Side-chain swaps in a minibinder against a Lacinutrix ester cyclase

We start with a 69-residue minibinder whose three helices lie against an ester cyclase from Lacinutrix. Structures and binding outcomes alike are computer predictions, not measurements.

The target, possibly one domain of the protein: MKHLIYLFLALFVLASCQKDEDTLSKSENSEEHMNALDEDLLRNTIASIAASWNTNDPSLFNSHTSVDIIRNTNGKRAANNQKEYDRTNRQPFLDAFPNFNVAITDTHIVGNIVYTNWTVSGTNIGEYRGNPPTGKDIKLHGISVWTFNDDGKLMQEDAYFDRLSLFQQLGYQEVPPLTQ

The starting binder: MKSVKEKLLEVARLKGGIDETVEKIKSLESQYKESKDPEARKALANAIELYKEVLKELREEKAKEEKEE

In silico complex, binder last:
Amino acid sequence: MKHLIYLFLALFVLASCQKDEDTLSKSENSEEHMNALDEDLLRNTIASIAASWNTNDPSLFNSHTSVDIIRNTNGKRAANNQKEYDRTNRQPFLDAFPNFNVAITDTHIVGNIVYTNWTVSGTNIGEYRGNPPTGKDIKLHGISVWTFNDDGKLMQEDAYFDRLSLFQQLGYQEVPPLTQ
Amino acid sequence: MKSVKEKLLEVARLKGGIDETVEKIKSLESQYKESKDPEARKALANAIELYKEVLKELREEKAKEEKEE
Repeated sequence: MKHLIYLFLALFVLASCQKDEDTLSKSENSEEHMNALDEDLLRNTIASIAASWNTNDPSLFNSHTSVDIIRNTNGKRAANNQKEYDRTNRQPFLDAFPNFNVAITDTHIVGNIVYTNWTVSGTNIGEYRGNPPTGKDIKLHGISVWTFNDDGKLMQEDAYFDRLSLFQQLGYQEVPPLTQ
Repeated sequence: MKSVKEKLLEVARLKGGIDETVEKIKSLESQYKESKDPEARKALANAIELYKEVLKELREEKAKEEKEE
């Protein structure tokens, strides 16, 4: 609740300040105004990327990411561009869980790097990793580190979540030992 | 190849049906209300319309089932 109030106030204040300022205070106030504008832009972009998943709209995703976006999942490279990101990451999840929903539950911004907590839900009615559908619901919690370029587009996402928990929720009874 | 609508109907038939579809619509409407991005708002509006079509079909199916003996 506190964060929602700050977001509304920051948005209106930025619009007002830009009308009046045009001179030598630029170097001092410009950096503060640019940081606040950059944070609103980053929060809005992250919300739009989440919406692209929640609506299954790859065009919306592509509008907010660089063509050569890098995706790492649990420390392993999964995609080197938008087409690979869609083919290897987003589309397989949405095929397996057509009611997929992601919610951004917390956000921390340090310049062009954003740390998010998120939750994902869905129902397994499609093939996932070569396994038949199970009909089971999933709930995942994770974190992503988002790196934005100077145009405000996402150029890298490093996502971390407990895949063993995902498999257990899906009822995969023969999960290999950790040393395998 | 199943369309997105057909996949969503399949999920809804498995998972709480009408109630879960209503909750998804509410979630998408909340995202629409908070979004400041015209492209995201368009995608959200399209998804809301799609889920409303799913909801209508589920309600029609339930009504037909209640009349059958």

On binder helix 1, Val11 nestles among target Pro98, Asn99, Thr123 and Ile125, with Leu8 alongside. Binder Lys7 and Lys15 form salt bridges to target Asp95 and Asp137, respectively. Helix 2 offers hydrogen bonds from Lys24 and Gln31. The binder's loop residue Asp37 hydrogen-bonds to target Ser48 and His64, and helix 3 covers target Ala51, Thr55 and Leu60. Each variant is compared with the working design, the best so far.

What does E34I+E39V+A43Y do to this binder?

Result: Predicted binding is far weaker, and no reliable complex emerges. Binder Val39 cannot keep glutamate's hydrogen bond to target Ser63, and tyrosine may crowd target Thr55 and Asp57, where alanine fitted. Both explanations are inferences.

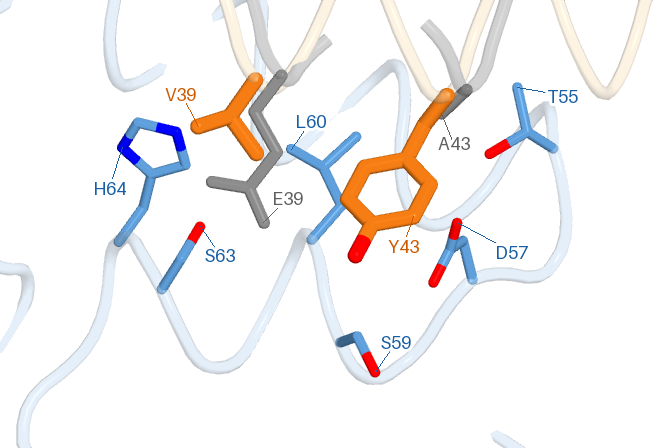
A43Y and E39V near target Thr55, Asp57, Leu60 and Ser63, with old side chains gray, new ones orange and target residues blue. Throughout, dashed lines are the polar contacts of just the one model drawn; only those that persist from model to model count as bonds in the text.

How does V11W+K15N+A43N fare?

Result: It is a much poorer predicted binder, with no trustworthy placement. Tryptophan may be too large for the site of binder Val11, and neutral asparagine cannot replace the salt bridge to target Asp137.

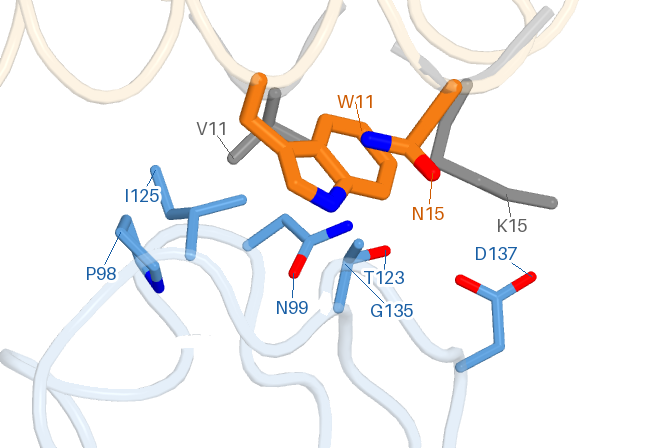
V11W and K15N, overlaid on the earlier pose, near target Pro98, Ile125 and Asp137.

What about V11T+L28V+E34Y?

Result: Predicted binding is weaker. Binder Thr11 keeps target Asn99 but loses Pro98, Thr123 and Ile125, while the other swapped residues make no lasting contact. Threonine is shaped like valine, so its hydroxyl may be what suits this partly nonpolar patch less well.

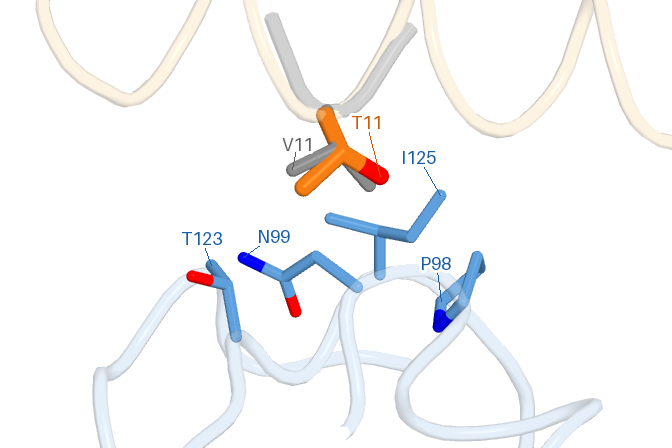
V11T among target Pro98, Asn99, Thr123 and Ile125.

What would you expect from K15N+Q31L?

Result: Predicted binding falls sharply. Binder Asn15 hydrogen-bonds to target Thr123, but the salt bridge to target Asp137 is gone. Binder Leu31 only grazes target Ala51 and Asn54, losing glutamine's hydrogen bond to the latter. Either loss could matter.

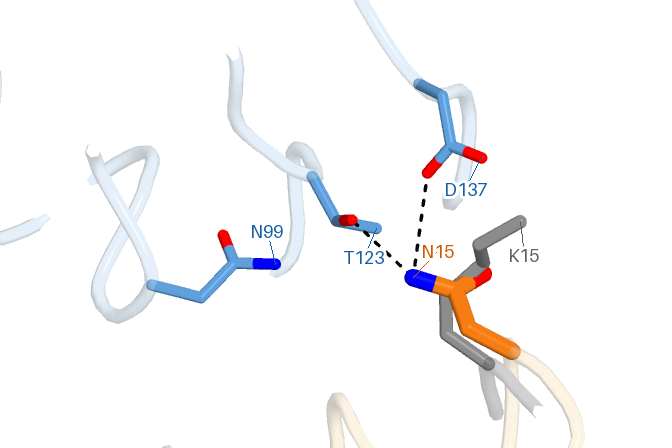
K15N beside target Asn99, Thr123 and Asp137.

Where does V11R+L44S take us?

Result: The variant is a far poorer predicted binder. Binder Arg11 lies against target Asp95, Pro98 and Ile125, leaving Asn99 and Thr123. Binder Ser44 merely brushes target Thr55, where leucine covered both it and Ala51. New hydrogen bonds from helix 2 apparently do not repay the lost packing.

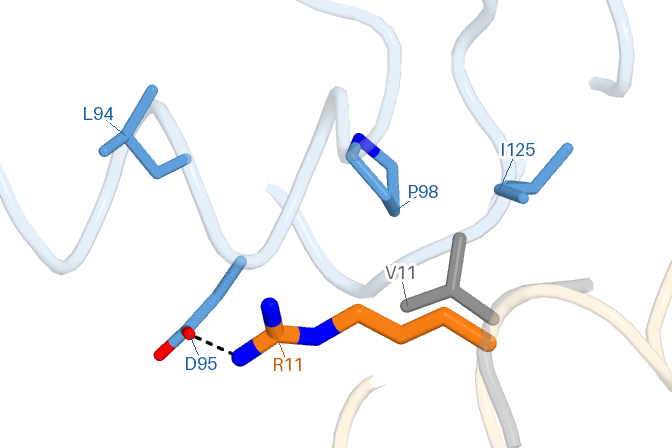
V11R near target Asp95, Pro98 and Ile125, with the old binder overlaid on the new pose.

And K15N+Q31L+E39K?

Result: Predicted binding is much weaker, and the binder's position is uncertain. The variant repeats an unfavorable pair and also reverses the charge of binder Glu39, which had hydrogen-bonded to target Ser63. We cannot separate their effects.

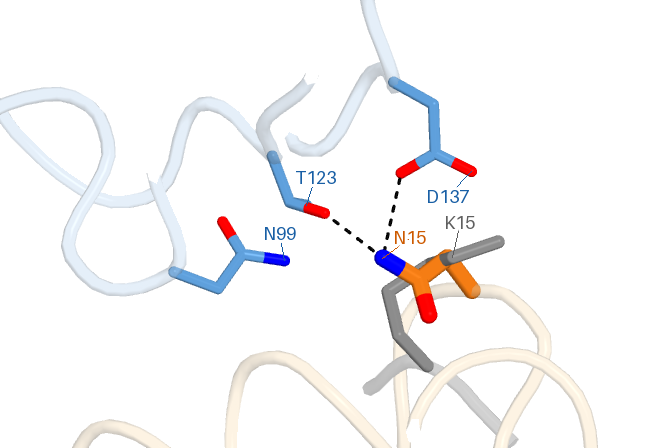
K15N with target Asn99, Thr123 and Asp137.

What follows from E10L+D37S+A40I?

Result: Predicted binding weakens greatly. Binder Leu10 still meets target Ile125, but Ser37 loses aspartate's hydrogen bonds to target Ser48 and His64. Binder Ile40 leaves target Leu60 and lies against Ala47, Ser48 and Ala51. Lost bonds and added bulk may together unsettle the start of helix 3.

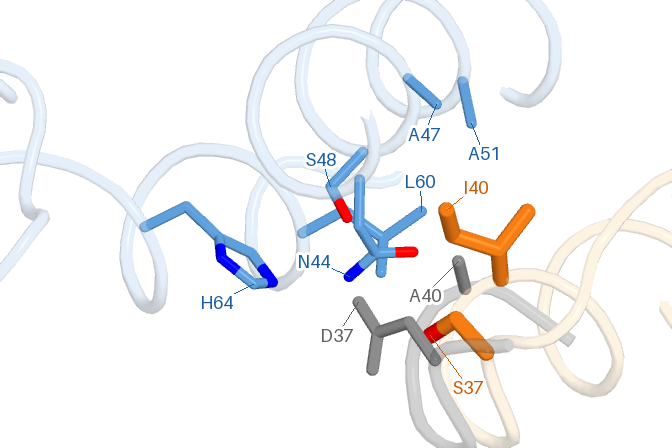
A40I and D37S near target Ser48, Ala51, Leu60 and His64.

How does Q31L+E34K+L44F compare?

Result: Predicted binding is about the same, and the working design stays. Binder Phe44 covers target Ala51 and Thr55 as leucine did, while Leu31 and Lys34 make no sustained contact. Q31L is tolerated here, which points toward K15N in the earlier pair, unless its new companions compensate.

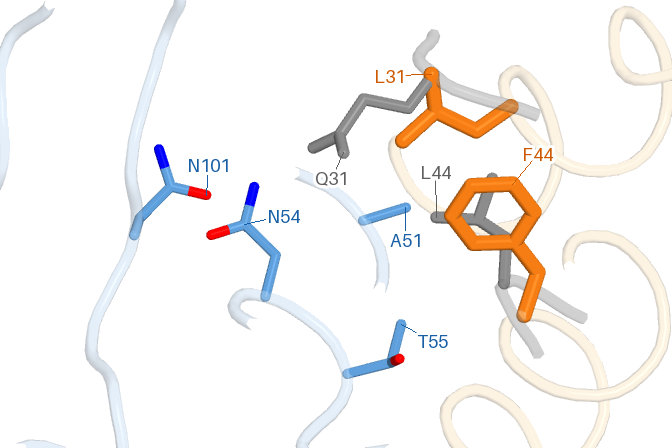
L44F and Q31L near target Ala51, Asn54, Thr55 and Asn101.

What do you predict for A43S+L44Y?

Result: Predicted binding is stronger, and this becomes the working design. Binder Ser43 keeps alanine's contacts with target Thr55 and Asp57 and adds a hydrogen bond to Asp57; a small hydroxyl suits a nearby carboxylate. Binder Tyr44 still covers target Ala51 and Thr55, and hydrogen bonds from helix 2 rearrange. Neither swap can claim the gain alone.

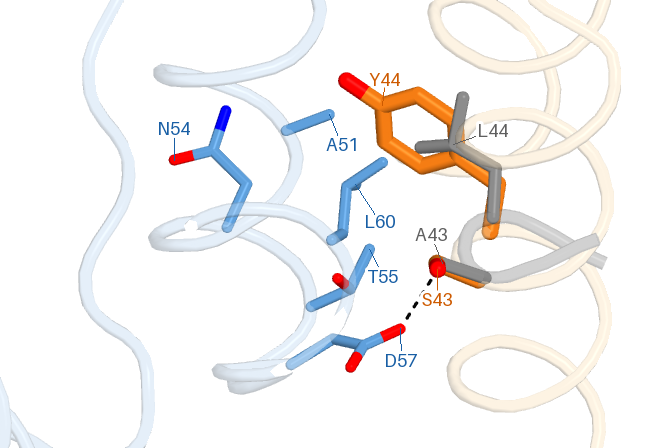
A43S and L44Y against target Ala51, Thr55 and Asp57.

What happens with K15N+D37Y+Y44F?

Result: We get a far poorer predicted binder. Binder Phe44 retains tyrosine's contacts, so suspicion falls elsewhere. Binder Asn15 gives up the salt bridge and turns to target Ile125, while Tyr37 trades hydrogen bonds with target Ser48 and His64 for contact with target Asn44 and Ala47.

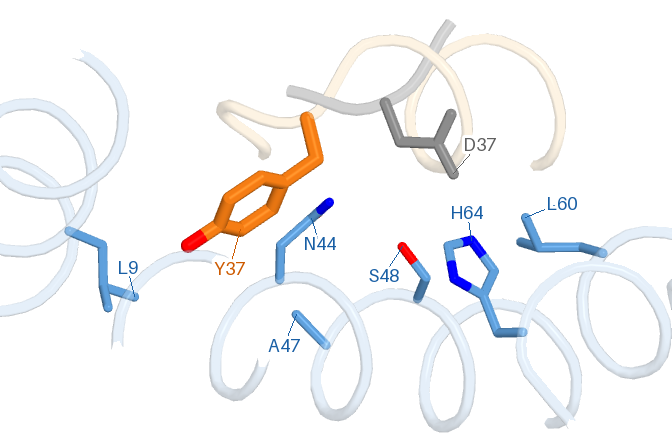
D37Y near target Asn44, Ala47, Ser48 and His64.

How about V4Q+A12G+E20K?

Result: This is a better predicted binder, and all three swaps carry forward. Binder Gln4 hydrogen-bonds to target Asn56, which valine hardly reached, and Gly12 has no stable contact. Binder Lys20 takes over from Lys15 in pairing with target Asp137, while binder Lys24 now bonds to target Asn101 and the backbones of Asn54 and Phe100. Replacing a negative charge with a positive one near an aspartate plausibly helps, though that swap is not isolated.

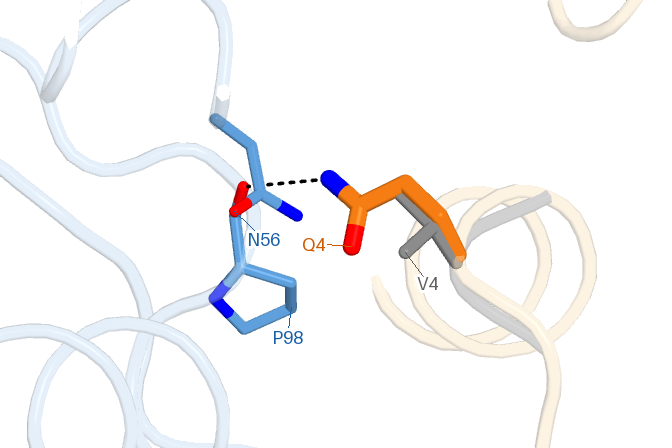
V4Q beside target Asn56 and Pro98.

What does K7D+V11R bring?

Result: Predicted binding is far weaker. Binder Asp7 loses lysine's salt bridge to target Asp95 and may repel it. Binder Arg11 gains a hydrogen bond to target Thr123 but abandons Pro98 and Asn99, perhaps being too long to sit where valine did.

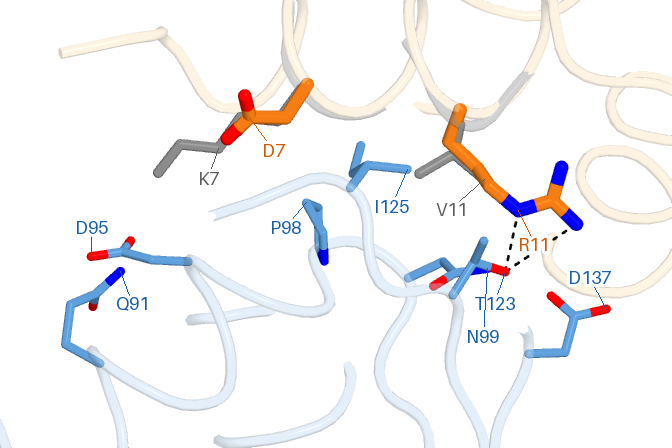
V11R and K7D near target Asp95, Pro98, Thr123 and Ile125.

Which way does L8Y+V11S+A40E go?

Result: Predicted binding drops steeply. Binder Tyr8 loses target Asn99, and Ser11 keeps only target Ile125 of valine's partners. Binder Glu40 hydrogen-bonds to target Ser48 but leaves Leu60. Again, new hydrogen bonds seem not to offset lost packing.

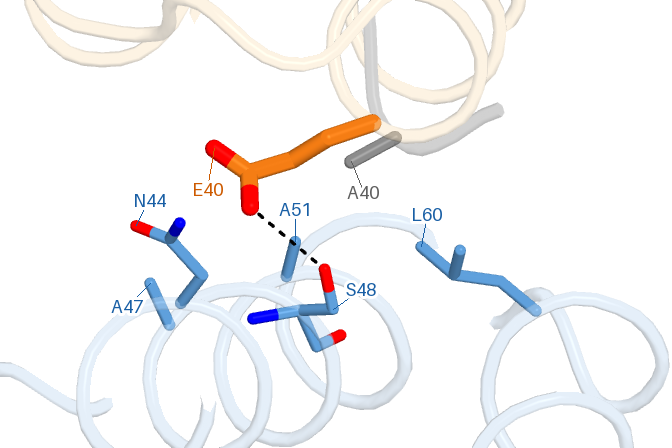
A40E near target Ala47, Ser48, Ala51 and Leu60.

What would you say to V11M+L28N+Q31L?

Result: It makes a poorer predicted binder. Binder Met11 holds target Asn99 and Ile125 but loses Pro98 and Thr123, suggesting that shape matters as well as hydrophobicity. Binder Asn28 and Leu31 only skim target Asn54 and Asn101, both of which the glutamine had hydrogen-bonded.

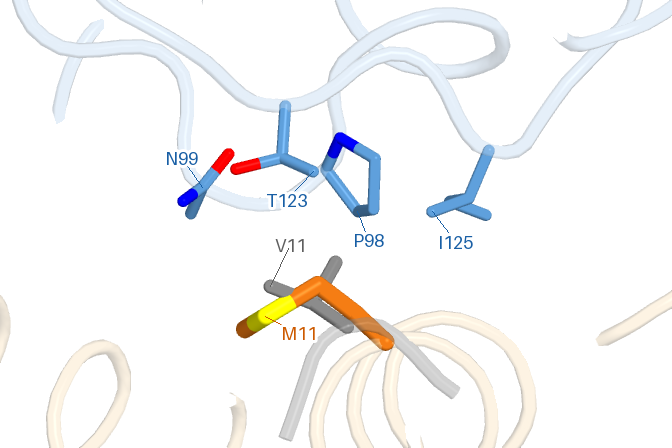
V11M among target Pro98, Asn99, Thr123 and Ile125.

How does E10Q+L14T turn out?

Result: Predicted binding is essentially unchanged, and neither swap is kept. Binder Gln10, like glutamate, scarcely reaches target Ile125, while Thr14 rests on target Thr123 where leucine met Gly135. These look like tolerant edge positions.

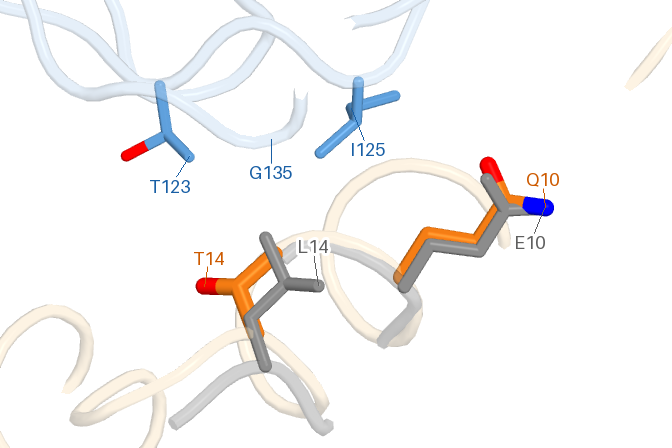
L14T and E10Q near target Thr123, Ile125 and Gly135.

What comes of Q4T+Y44S?

Result: Predicted binding holds about level, so the working design stands. Binder Thr4 loses the hydrogen bond to target Asn56, and Ser44 gives up most contact with target Ala51 and Thr55. New contacts from helix 2 may compensate. Neither binder Gln4 nor Tyr44 appears essential, although each arrived with a gain.

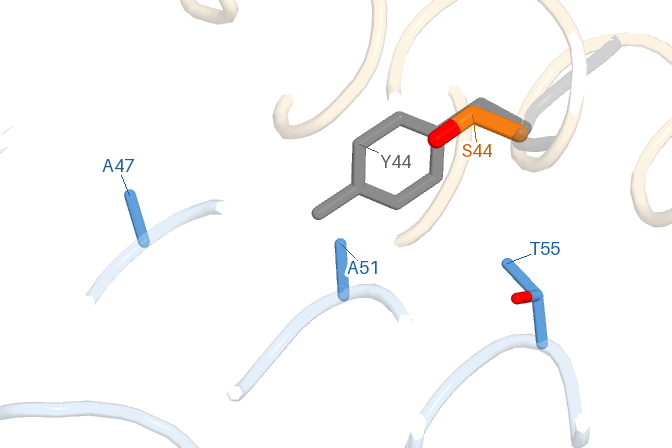
Y44S beside target Ala47, Ala51 and Thr55.

What do you make of L8P+Y51L?

Result: Predicted binding is much weaker, with no dependable complex. Binder Leu8 had rested against target Pro98 and Asn99, which binder Tyr51 only grazed. Proline lacks the backbone hydrogen that helical bonding needs, so it may disrupt helix 1.

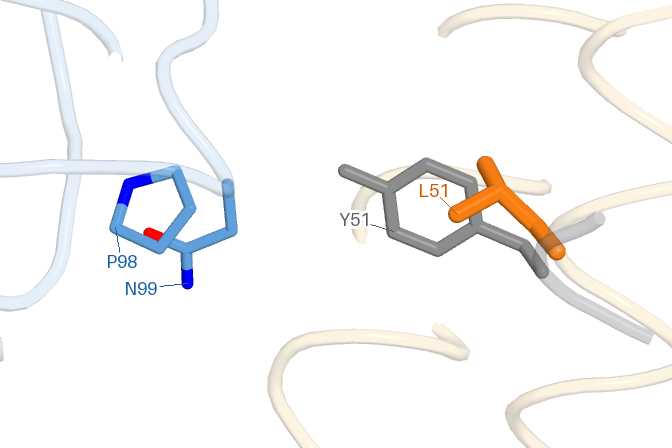
Y51L, overlaid on the earlier pose, near target Pro98 and Asn99.

And what of E10L+L28P?

Result: It is a far poorer predicted binder that cannot be placed reliably. Binder Glu10 and Leu28 had only marginal target contacts, which do little to explain this. Proline distorting helix 2 is a plausible cause.

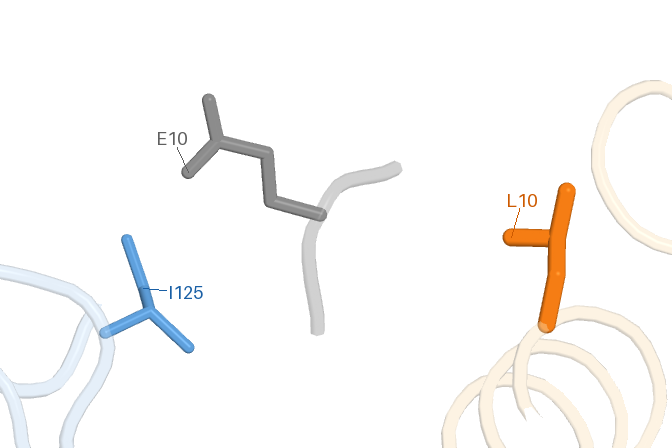
E10L, overlaid on the earlier pose, beside target Ile125.

The best design overall carries V4Q+A12G+E20K+A43S+L44Y. Its interface is modelled with confidence, and its predicted binding is far stronger than the starting binder's.

Its sequence: MKSQKEKLLEVGRLKGGIDKTVEKIKSLESQYKESKDPEARKSYANAIELYKEVLKELREEKAKEEKEE

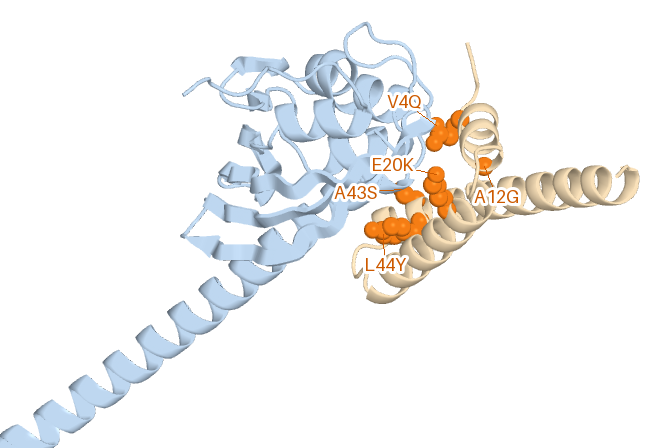
The whole final complex, with the target pale blue, the binder pale orange and side chains that differ from the start as orange spheres.

So what does this target want? The predictions favor a compact, nonpolar valine at binder position 11, with Leu8 alongside, against the patch around target Pro98 and Ile125. Every variant replacing that valine fares worse, though always with other swaps present. They also favor positive partners for target Asp95 and Asp137, here binder Lys7 and Lys20.

Further along, they favor hydrogen-bonding side chains: binder Lys24 and the more dispensable Gln31 toward target Asn54 and Asn101, and binder Asp37 toward target Ser48 and His64. Helix 3 does best with small residues, binder Ala40 against target Leu60 and binder Ser43 bonded to target Asp57, while position 44 accepts varied side chains. The predictions argue against leaving those target aspartates unpaired, replacing binder Asp37, adding bulk at binder positions 40 or 43, and putting proline inside a helix.